# An antibody Fv against a Halorubrum MarR family regulator

This site posed a problem of mixed chemistry. Hydrophobic strand residues, which need nonpolar cover, lay between a charged stretch of helix and a loop bearing both acids and bases. The target was a MarR family transcriptional regulator from Halorubrum, possibly a single domain of it, and the binder was an antibody Fv.

Target: MTQPFSLDEVVDIVATHEPVTAEDVDEHINLNEIELQQVENLLTIAEERGRVLKVNGKFWVMRIGKYADDIQ

Starting Fv: VH: QVQLQQSDAELVKPGASVKISCKASGYVDLRTAMHWVKQKPEQGLEWIGYIVPFFGTIKYNEKFKGKATLTADKSSSTAYMQLNSLTSEDSAVYFCKMGGRGYWGQGTTLTVSS VL: DIVMTQSQKFMSTSLGNRVSVTCKASQNIEDDLAWFQQKPGQSPKTLIYSASKRVSGVPDRFTGSGSGTDFTLTINNVQSEDLAEYFCQQENTQYWTFGGGTKLEIK

Here is the predicted structure of the unmutated complex.
């Protein structure tokens, strides 16, 4: 059974390669089974939840949780 | 390791404006949001908004649009919140809070009195 | 708005006991919940993020659990310094909301 491509997976790709466009994210997805529109929808949700920031057409990860700097 | 130092308590008259500062010391990623929170003893906590200094991105709680203005100085790692047209309803303790792991400033008490 | 409800305003316990502070979200917030402690006259201190992850330096007697809408902060082996108010906070959206707080008294 193929698992749906998740919000967390999209956010991880952004975190690894930021800054990225939706096309860049789609390109990084393994197997390329996800339509660009689905990637765009997930990025919109991620932005609404404060998981990514969209700045000048590109996405950056929001520095929260595991993406926060571990400043000692 | 990261410490948020806020400006001193303020006593001001109705109608005035005040600018509260929050200086981060230690290693700080400017892509981290700095949030502002209002606390009144019997009314709990309210989120005011955030600024991400690296991008200049700002979000406000709708209730505080026009009341609060958020700015930042990247070179000094300092965030600012200006509160305008002060009334007694603005008397509270105001905190900055760094996103991510949630470091808090010590709070700035604002007293608006006639 | 996502309403965060802490149904118990006050709790009382004895040293060494276990207490559980609960927090209910008005909608699914996954694990995007933080707990923070505020001692009288002091600034808040974040204890738990992502529902169950302790901030560095927080004693392991503080444990966060839950996901979705029902969350619990458990304090094992309560110490006298745990006298404080405990708040939950959701970070599921950019618009943060907070629980009303639970004051812990230690006999």
């Amino acid at each position: 059974m193929t698992q749906p491509f998740s919000l967390d997976e999209v956010v991880d790709i952004v975190a690894t390669h930021e800054p990225v466009t939706a096309e860049d994210v789609d390109e990084h997805i393994n197997l390329n089974e996800i339509e660009l529109q689905q990637v765009e929808n997930l990025l919109t949700i991620a932005e609404e939840r404060g998981r990514v920031l969209k700045v000048n057409g590109k996405f950056w990860v929001m520095r929260i949780g595991k993406y926060a700097d571990d400043i000692q | 390791q990261v410490q948020l130092q806020q400006s001193d308590a303020e006593l001001v008259k109705p109608g005035a404006s005040v600018k509260i500062s929050c200086k981060a010391s230690g290693y700080v990623d400017l892509r981290t949001a700095m949030h502002w929170v209002k606390q009144k003893p019997e009314q709990g906590l309210e989120w005011i908004g955030y600024i991400v200094p690296f991008f200049g991105t700002i979000k406000y709680n709708e209730k505080f649009k026009g009341k609060a203005t958020l700015t930042a100085d990247k070179s000094s790692s300092t965030a600012y919140m200006q509160l305008n047209s002060l009334t007694s309803e603005d008397s509270a303790v105001y905190f900055c809070k760094m996103g991510g792991r949630g470091y808090w400033g010590q709070g700035t008490t604002l007293t608006v009195s006639s | 708005d996502i309403v965060m409800t802490q149904s118990q305003k006050f709790m009382s316990t004895s040293l060494g006991n276990r207490v559980s502070v609960t927090c209910k979200a008005s909608q699914n917030i996954e694990d995007d919940l933080a707990w923070f402690q505020q001692k009288p006259g002091q600034s808040p201190k974040t204890l738990i993020y992502s529902a169950s992850k302790r901030v560095s330096g927080v004693p392991d007697r503080f444990t966060g659990s839950g996901s979705g809408t029902d969350f619990t902060l458990t304090i094992n082996n309560v110490q006298s310094e745990d006298l404080a108010e405990y708040f939950c906070q959701q970070e599921n959206t950019q618009y943060w909301t907070f629980g009303g707080g639970t004051k812990l008294e230690i006999k």

All structures were modelled, and each effect reported here was computed from the predicted interface rather than measured. Numbering is sequential along each chain. Each mutant was made from, and compared with, the best design so far, called the template.

Initially, heavy CDR-H2 covered the target's Leu53, Val55 and Trp60, CDR-H1 and CDR-H3 faced the loop from Met62 to Ile71, and the light chain met the helix at Glu47 and Arg49.

## Heavy Asp29→Ser + Phe55→Trp

This pair reduced predicted target engagement relative to the template. Heavy Asp29 had formed a salt bridge with target Arg63, despite lying near the acidic Asp69, and heavy Phe55 had rested on target Leu53, Val55 and Trp60. Serine lacks the charge and tryptophan needs more room, but the mutant gave no reliable pose in which to check either explanation.

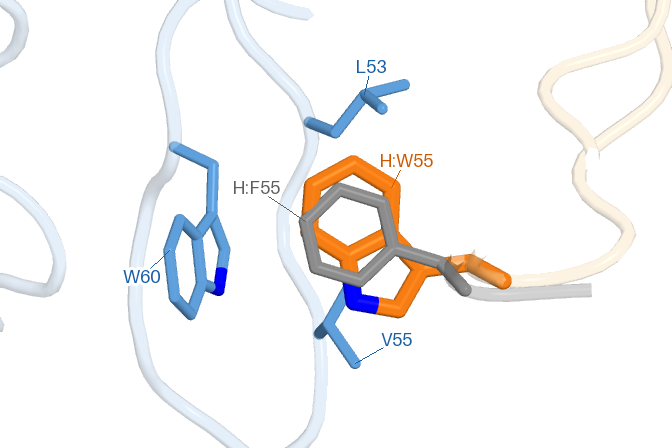
Heavy Phe55→Trp beside target Leu53, Val55 and Trp60, with the old side chain gray, the new one orange and target residues blue. These views use one predicted model apiece and draw its polar contacts as dashes; only those that persist from model to model count as bonds in the text.

## Heavy Val28→Ala + Phe55→Val + light Ser50→Asp

With these substitutions in place, modelled binding was far weaker. Heavy Val28 had made no consistent contact, and light Ser50 had only grazed target Gly65. Losing the heavy Phe55 ring from the hydrophobic strands was a plausible cause, although the model could not place this mutant with confidence.

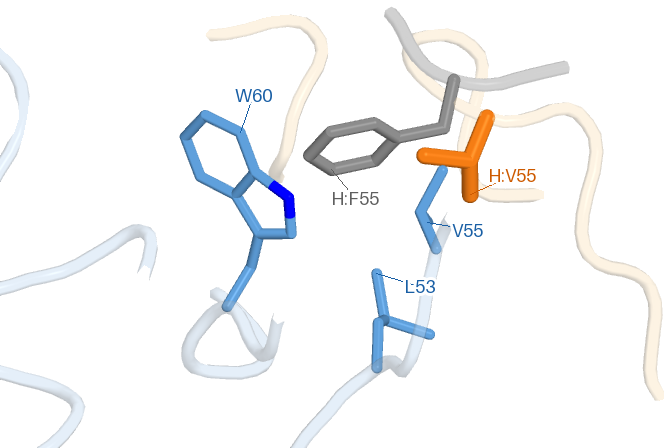
Heavy Phe55→Val beside target Leu53, Val55 and Trp60.

## Heavy Tyr50→Arg + Tyr103→Arg + light Asn92→Thr

This mutant came out behind the template in the prediction. Heavy Tyr50 had lain against target Met62, a nonpolar partner ill suited to a charged group. Heavy Tyr103 and light Asn92 had merely brushed target Ile71 and Arg49, respectively. The new contacts could not be reliably modelled.

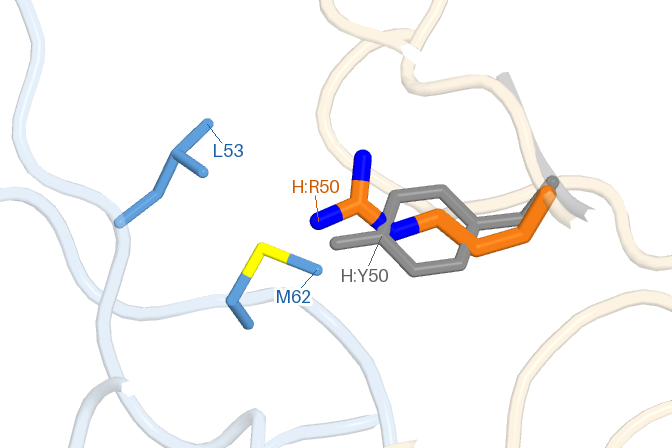
Heavy Tyr50→Arg near target Leu53 and Met62.

## Heavy Arg31→Tyr + Phe55→Val + Gly100→Tyr

These substitutions were predicted to leave a much poorer binder. They removed the heavy Phe55 ring and the charge with which heavy Arg31 had bridged to target Glu18. They also put a ring where heavy Gly100 had skirted the target loop, possibly crowding it. With the pose uncertain, the starting Fv remained the template.

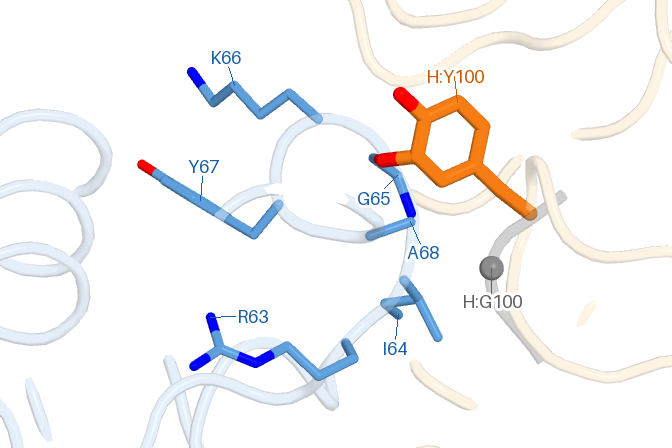
Heavy Gly100→Tyr beside target Arg63 through Ala68.

## Heavy Thr57→Val + light Glu30→Asp + Asn92→Phe

The computed verdict on this trio was a large improvement. Light Phe92, in CDR-L3, packed against target Arg49 and made a backbone hydrogen bond to it, where asparagine had hardly touched. Light Asp30 preserved the salt bridge to Arg49, light Asp32 gained bridges to target Arg49 and Arg51, and light Glu91 made a backbone hydrogen bond to Arg51.

Heavy Val57 stayed at the edge of target Leu53 and Val55, and heavy Arg101 lost its bridge to target Asp70. Surrounding an arginine with a ring and carboxylates probably helped, though no substitution was isolated. This mutant became the template.

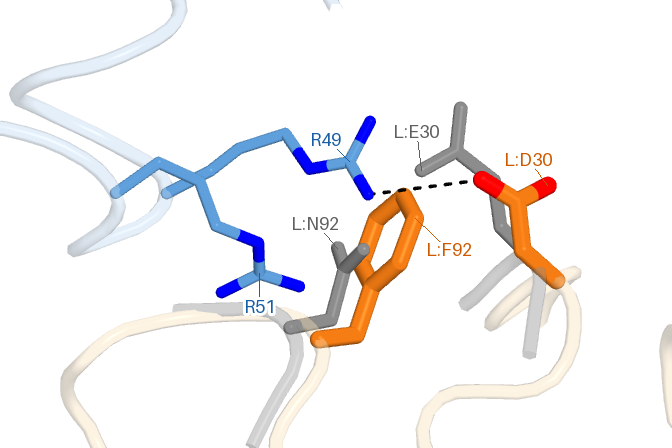
Light Asn92→Phe + Glu30→Asp beside target Arg49 and Arg51.

## Heavy Ala33→Pro + Gly100→Asp

Predicted engagement improved with this pair. Heavy Ala33 had scarcely reached target Met62, whereas proline packed on both Met62 and Ile64. In CDR-H3, heavy Asp100 turned a glancing approach into packing on target Ile64 and a hydrogen bond to the Gly65 backbone. Light Gln94 also gained a hydrogen bond to the target Glu48 backbone.

The closer fit apparently outweighed the loss of the light Glu91 hydrogen bond and of the bridge from heavy Arg31 to target Glu18. Both substitutions were carried forward.

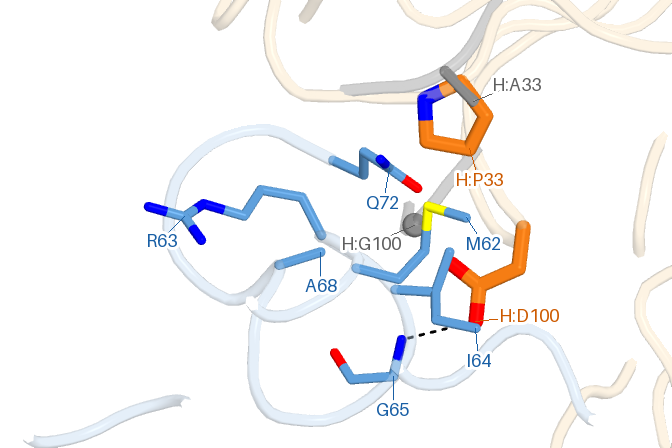
Heavy Gly100→Asp + Ala33→Pro near target Met62, Arg63, Ile64 and Gly65.

## Heavy Thr32→Ile + light Phe92→Asp

With these two in place, modelled binding was about the same as the template's. Heavy Ile32 reached target Ala68 and Ile71, where threonine had only grazed Arg63, and heavy Arg31 recovered its bridge to target Glu18. Light Asp92, despite its complementary charge, gave up the packing and hydrogen bond at target Arg49. Gains and losses may have cancelled, and the template stood.

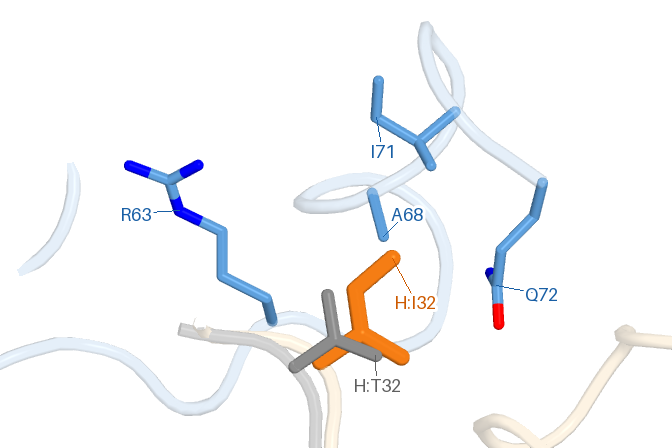
Heavy Thr32→Ile near target Arg63, Ala68, Ile71 and Gln72.

## Heavy Val52→Leu + Gly99→Leu + light Phe92→Gln

This mutant fell far behind in the prediction. Heavy Leu52 added target Met62 to its existing Leu53 contact, while heavy Leu99 just reached target Arg63 and Ala68. Light Gln92 lost the hold on target Arg49, as did light Asp30. Since the previous mutant had tolerated losing the ring, that loss alone did not explain so large a decline.

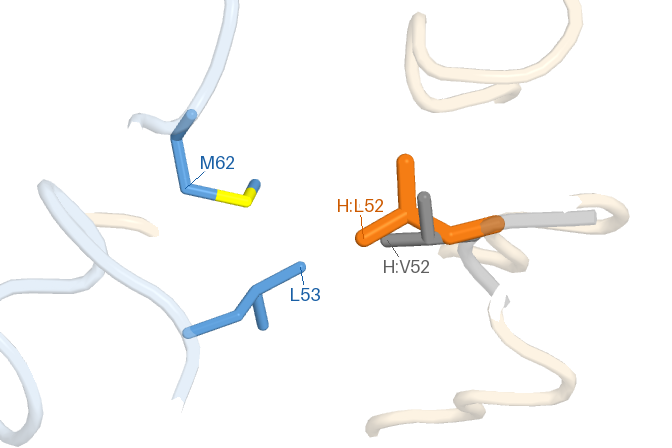
Heavy Val52→Leu beside target Leu53 and Met62.

## Heavy Pro33→Gly + Arg101→Lys + light Gln94→Ala

These changes were predicted to make a far poorer binder. Heavy Gly33 left target Met62 and Ile64, and heavy Lys101 lacked arginine's hydrogen bond to the target Gly65 backbone. Light Ala94 lost the bonds to the target Glu47 and Glu48 backbone and met Met62 instead. The pose shifted and light Phe92 lost its hydrogen bond, suggesting that too many anchors had gone at once.

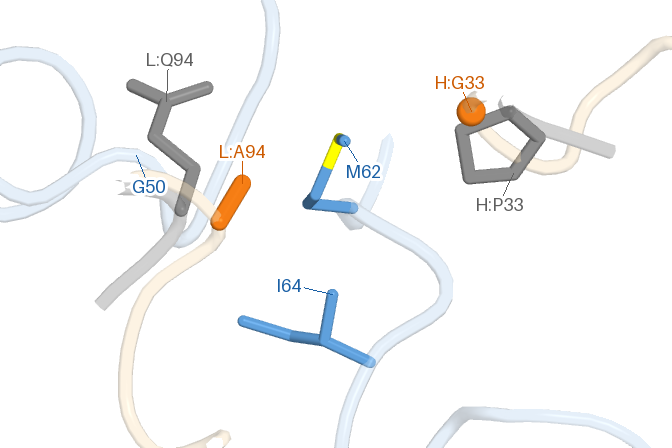
Light Gln94→Ala + heavy Pro33→Gly near target Gly50, Met62 and Ile64, with the old binder laid onto the new pose.

## Heavy Tyr27→Leu + Val57→His + light Asp32→Glu

In the model this combination was a probable wash, and it was not kept. Heavy Leu27 grazed target Ile71 as tyrosine had, and heavy His57 packed on target Leu53 as valine had. The longer light Glu32 bridged to target Arg49 instead of Arg51, and heavy Arg31 regained target Glu18 and Trp60.

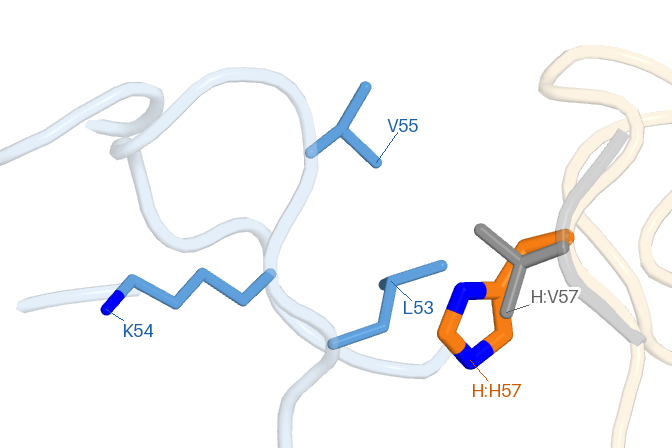
Heavy Val57→His beside target Leu53, Lys54 and Val55.

## Heavy Ile58→Ala + light Asp32→Glu + Gln94→Phe

The predicted effect on engagement was an improvement. Light Gln94 had hydrogen-bonded to the backbone of target Glu47 and Glu48. Phenylalanine packed on Glu48 and bonded to it backbone to backbone, which requires no polar side chain. Light Glu32 again switched to target Arg49, and heavy Arg31 engaged target Glu18, Trp60 and the Val61 backbone. Heavy position 58 made no steady contact in either form.

Because light Glu32 had just appeared in a neutral mutant, the new ring was a plausible but unproven source of the gain. All three substitutions entered the template.

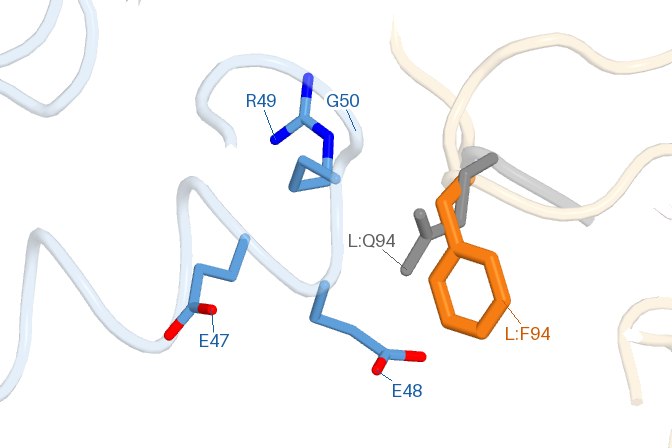
Light Gln94→Phe beside target Glu47, Glu48, Arg49 and Gly50.

## Heavy Tyr27→His + Lys59→Arg

With this pair, expected binding was essentially unchanged. Both positions had been marginal. Heavy His27 now hydrogen-bonded to target Asp69 and packed on Ile71, while heavy Arg59 bridged to target Glu48 and bonded to the Glu47 backbone. Such polar contacts may barely repay the cost of displacing water, and the template was retained.

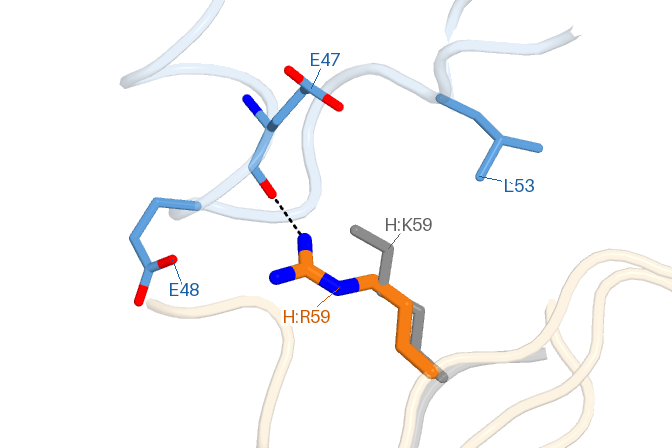
Heavy Lys59→Arg near target Glu47, Glu48 and Leu53.

## Heavy Tyr50→Trp + Phe55→Tyr

This mutant was computed to trail the template. Heavy Trp50 added target Leu53 to its Met62 contact, and heavy Tyr55 kept all of phenylalanine's partners. However, heavy Arg31 lost target Glu18, Trp60 and Val61. The larger side chains may have disturbed the neighboring fit.

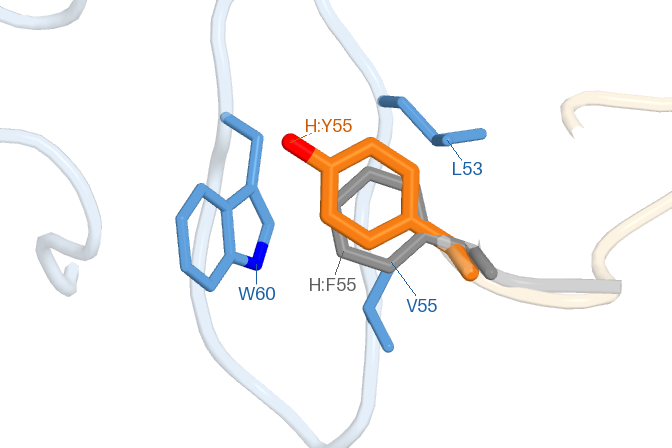
Heavy Phe55→Tyr beside target Leu53, Val55 and Trp60.

## Heavy Arg31→Trp + light Thr93→Tyr + Tyr95→Asn

The prediction for this trio was a poorer binder. Heavy Trp31 packed only on target Arg63, giving up arginine's salt bridge, backbone hydrogen bond and Trp60 contact. Light Tyr93 settled on target Glu48 and Arg49, but light Asn95 lost a faint contact with Glu48, and light Asp30 lost its bridge. A new bridge from heavy Lys59 to target Glu47 apparently did not compensate.

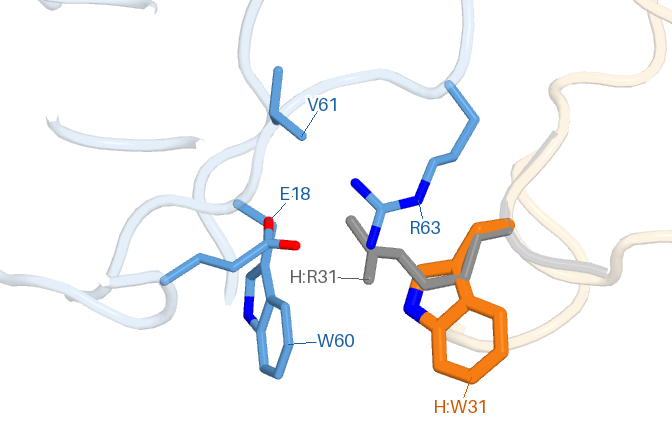
Heavy Arg31→Trp near target Glu18, Trp60, Val61 and Arg63.

## Heavy Val57→Ile + light Phe92→Trp

These substitutions probably made little difference to modelled binding and were not kept. Heavy Ile57 still packed on target Leu53, and light Trp92 reproduced phenylalanine's contacts with target Arg49. The light Asp30 bridge disappeared without a net penalty, suggesting that it was not indispensable.

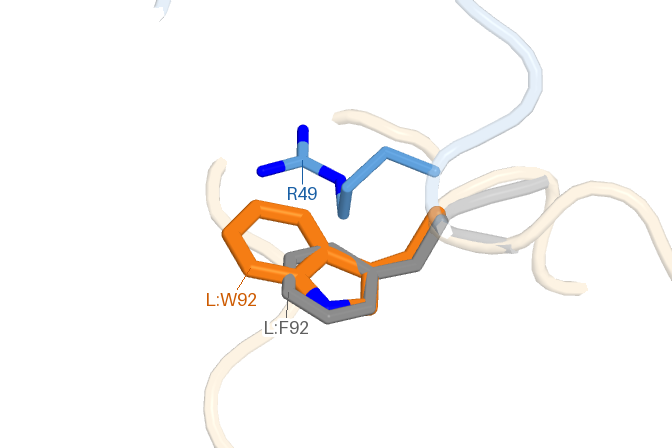
Light Phe92→Trp beside target Arg49.

## Heavy Asp29→Ser + Pro33→Arg

Predicted engagement fell sharply with this pair. Heavy Ser29 hydrogen-bonded to target Asp69 but gave up the bridge to Arg63. Heavy Arg33 reached the backbone of target Gly50 and Val52 but left Ile64. Heavy Tyr50 lost target Met62, and heavy Arg101 lost target Gly65. A long, charged side chain at this nonpolar spot probably disrupted its neighbors.

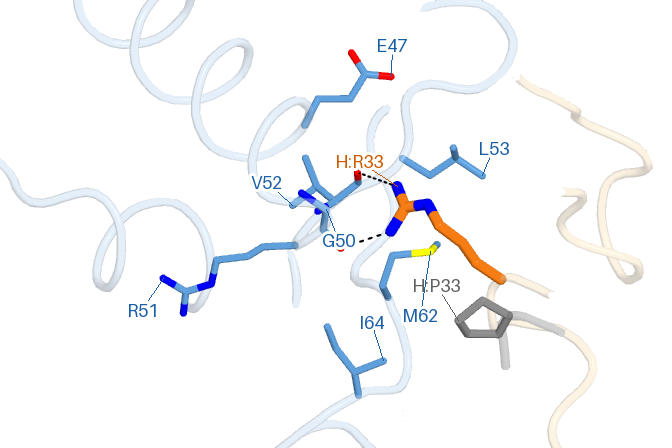
Heavy Pro33→Arg near target Gly50, Val52, Met62 and Ile64.

## What the target wanted

The best design was the template completed by heavy Ile58→Ala + light Asp32→Glu + Gln94→Phe. It also carried heavy Ala33→Pro + Thr57→Val + Gly100→Asp and light Glu30→Asp + Asn92→Phe. Its interface was modelled with confidence, and its predicted binding far exceeded that of the starting Fv.

Final Fv: VH: QVQLQQSDAELVKPGASVKISCKASGYVDLRTPMHWVKQKPEQGLEWIGYIVPFFGVAKYNEKFKGKATLTADKSSSTAYMQLNSLTSEDSAVYFCKMGDRGYWGQGTTLTVSS VL: DIVMTQSQKFMSTSLGNRVSVTCKASQNIDDELAWFQQKPGQSPKTLIYSASKRVSGVPDRFTGSGSGTDFTLTINNVQSEDLAEYFCQQEFTFYWTFGGGTKLEIK

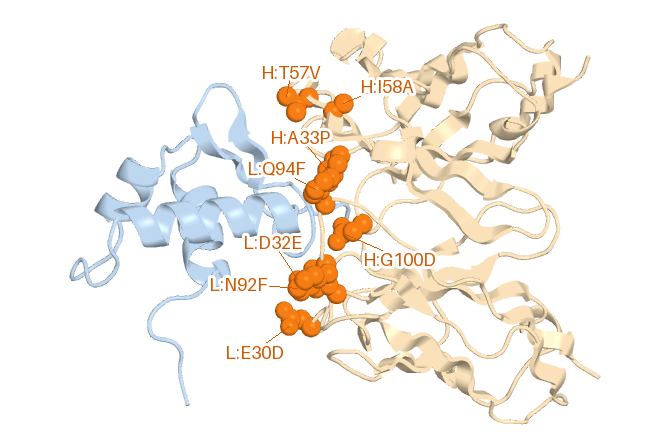
The final complex, with the target pale blue, the binder pale orange and side chains differing from the start as orange spheres.

Since substitutions were always made together, preferences at single positions remain inferences. On the heavy chain, the predictions favored nonpolar cover for the target's strands and adjoining Met62 and Ile64, supplied by Phe55, Val52, Tyr50 and a compact Pro33. Position 57 was more tolerant. They also favored heavy Asp29 opposite target Arg63, heavy Arg31 opposite target Glu18, and heavy Asp100 and Arg101 bonding to the target Gly65 backbone.

On the light chain, they favored acids at 30 and 32 and an aromatic ring at 92 around target Arg49, with Phe94 against target Glu48. They argued against combinations that replaced heavy Arg31, Tyr50 or Phe55, put glycine or arginine at heavy 33, or removed several backbone hydrogen bonds together. Extra polar contacts at the margins brought no predicted gain.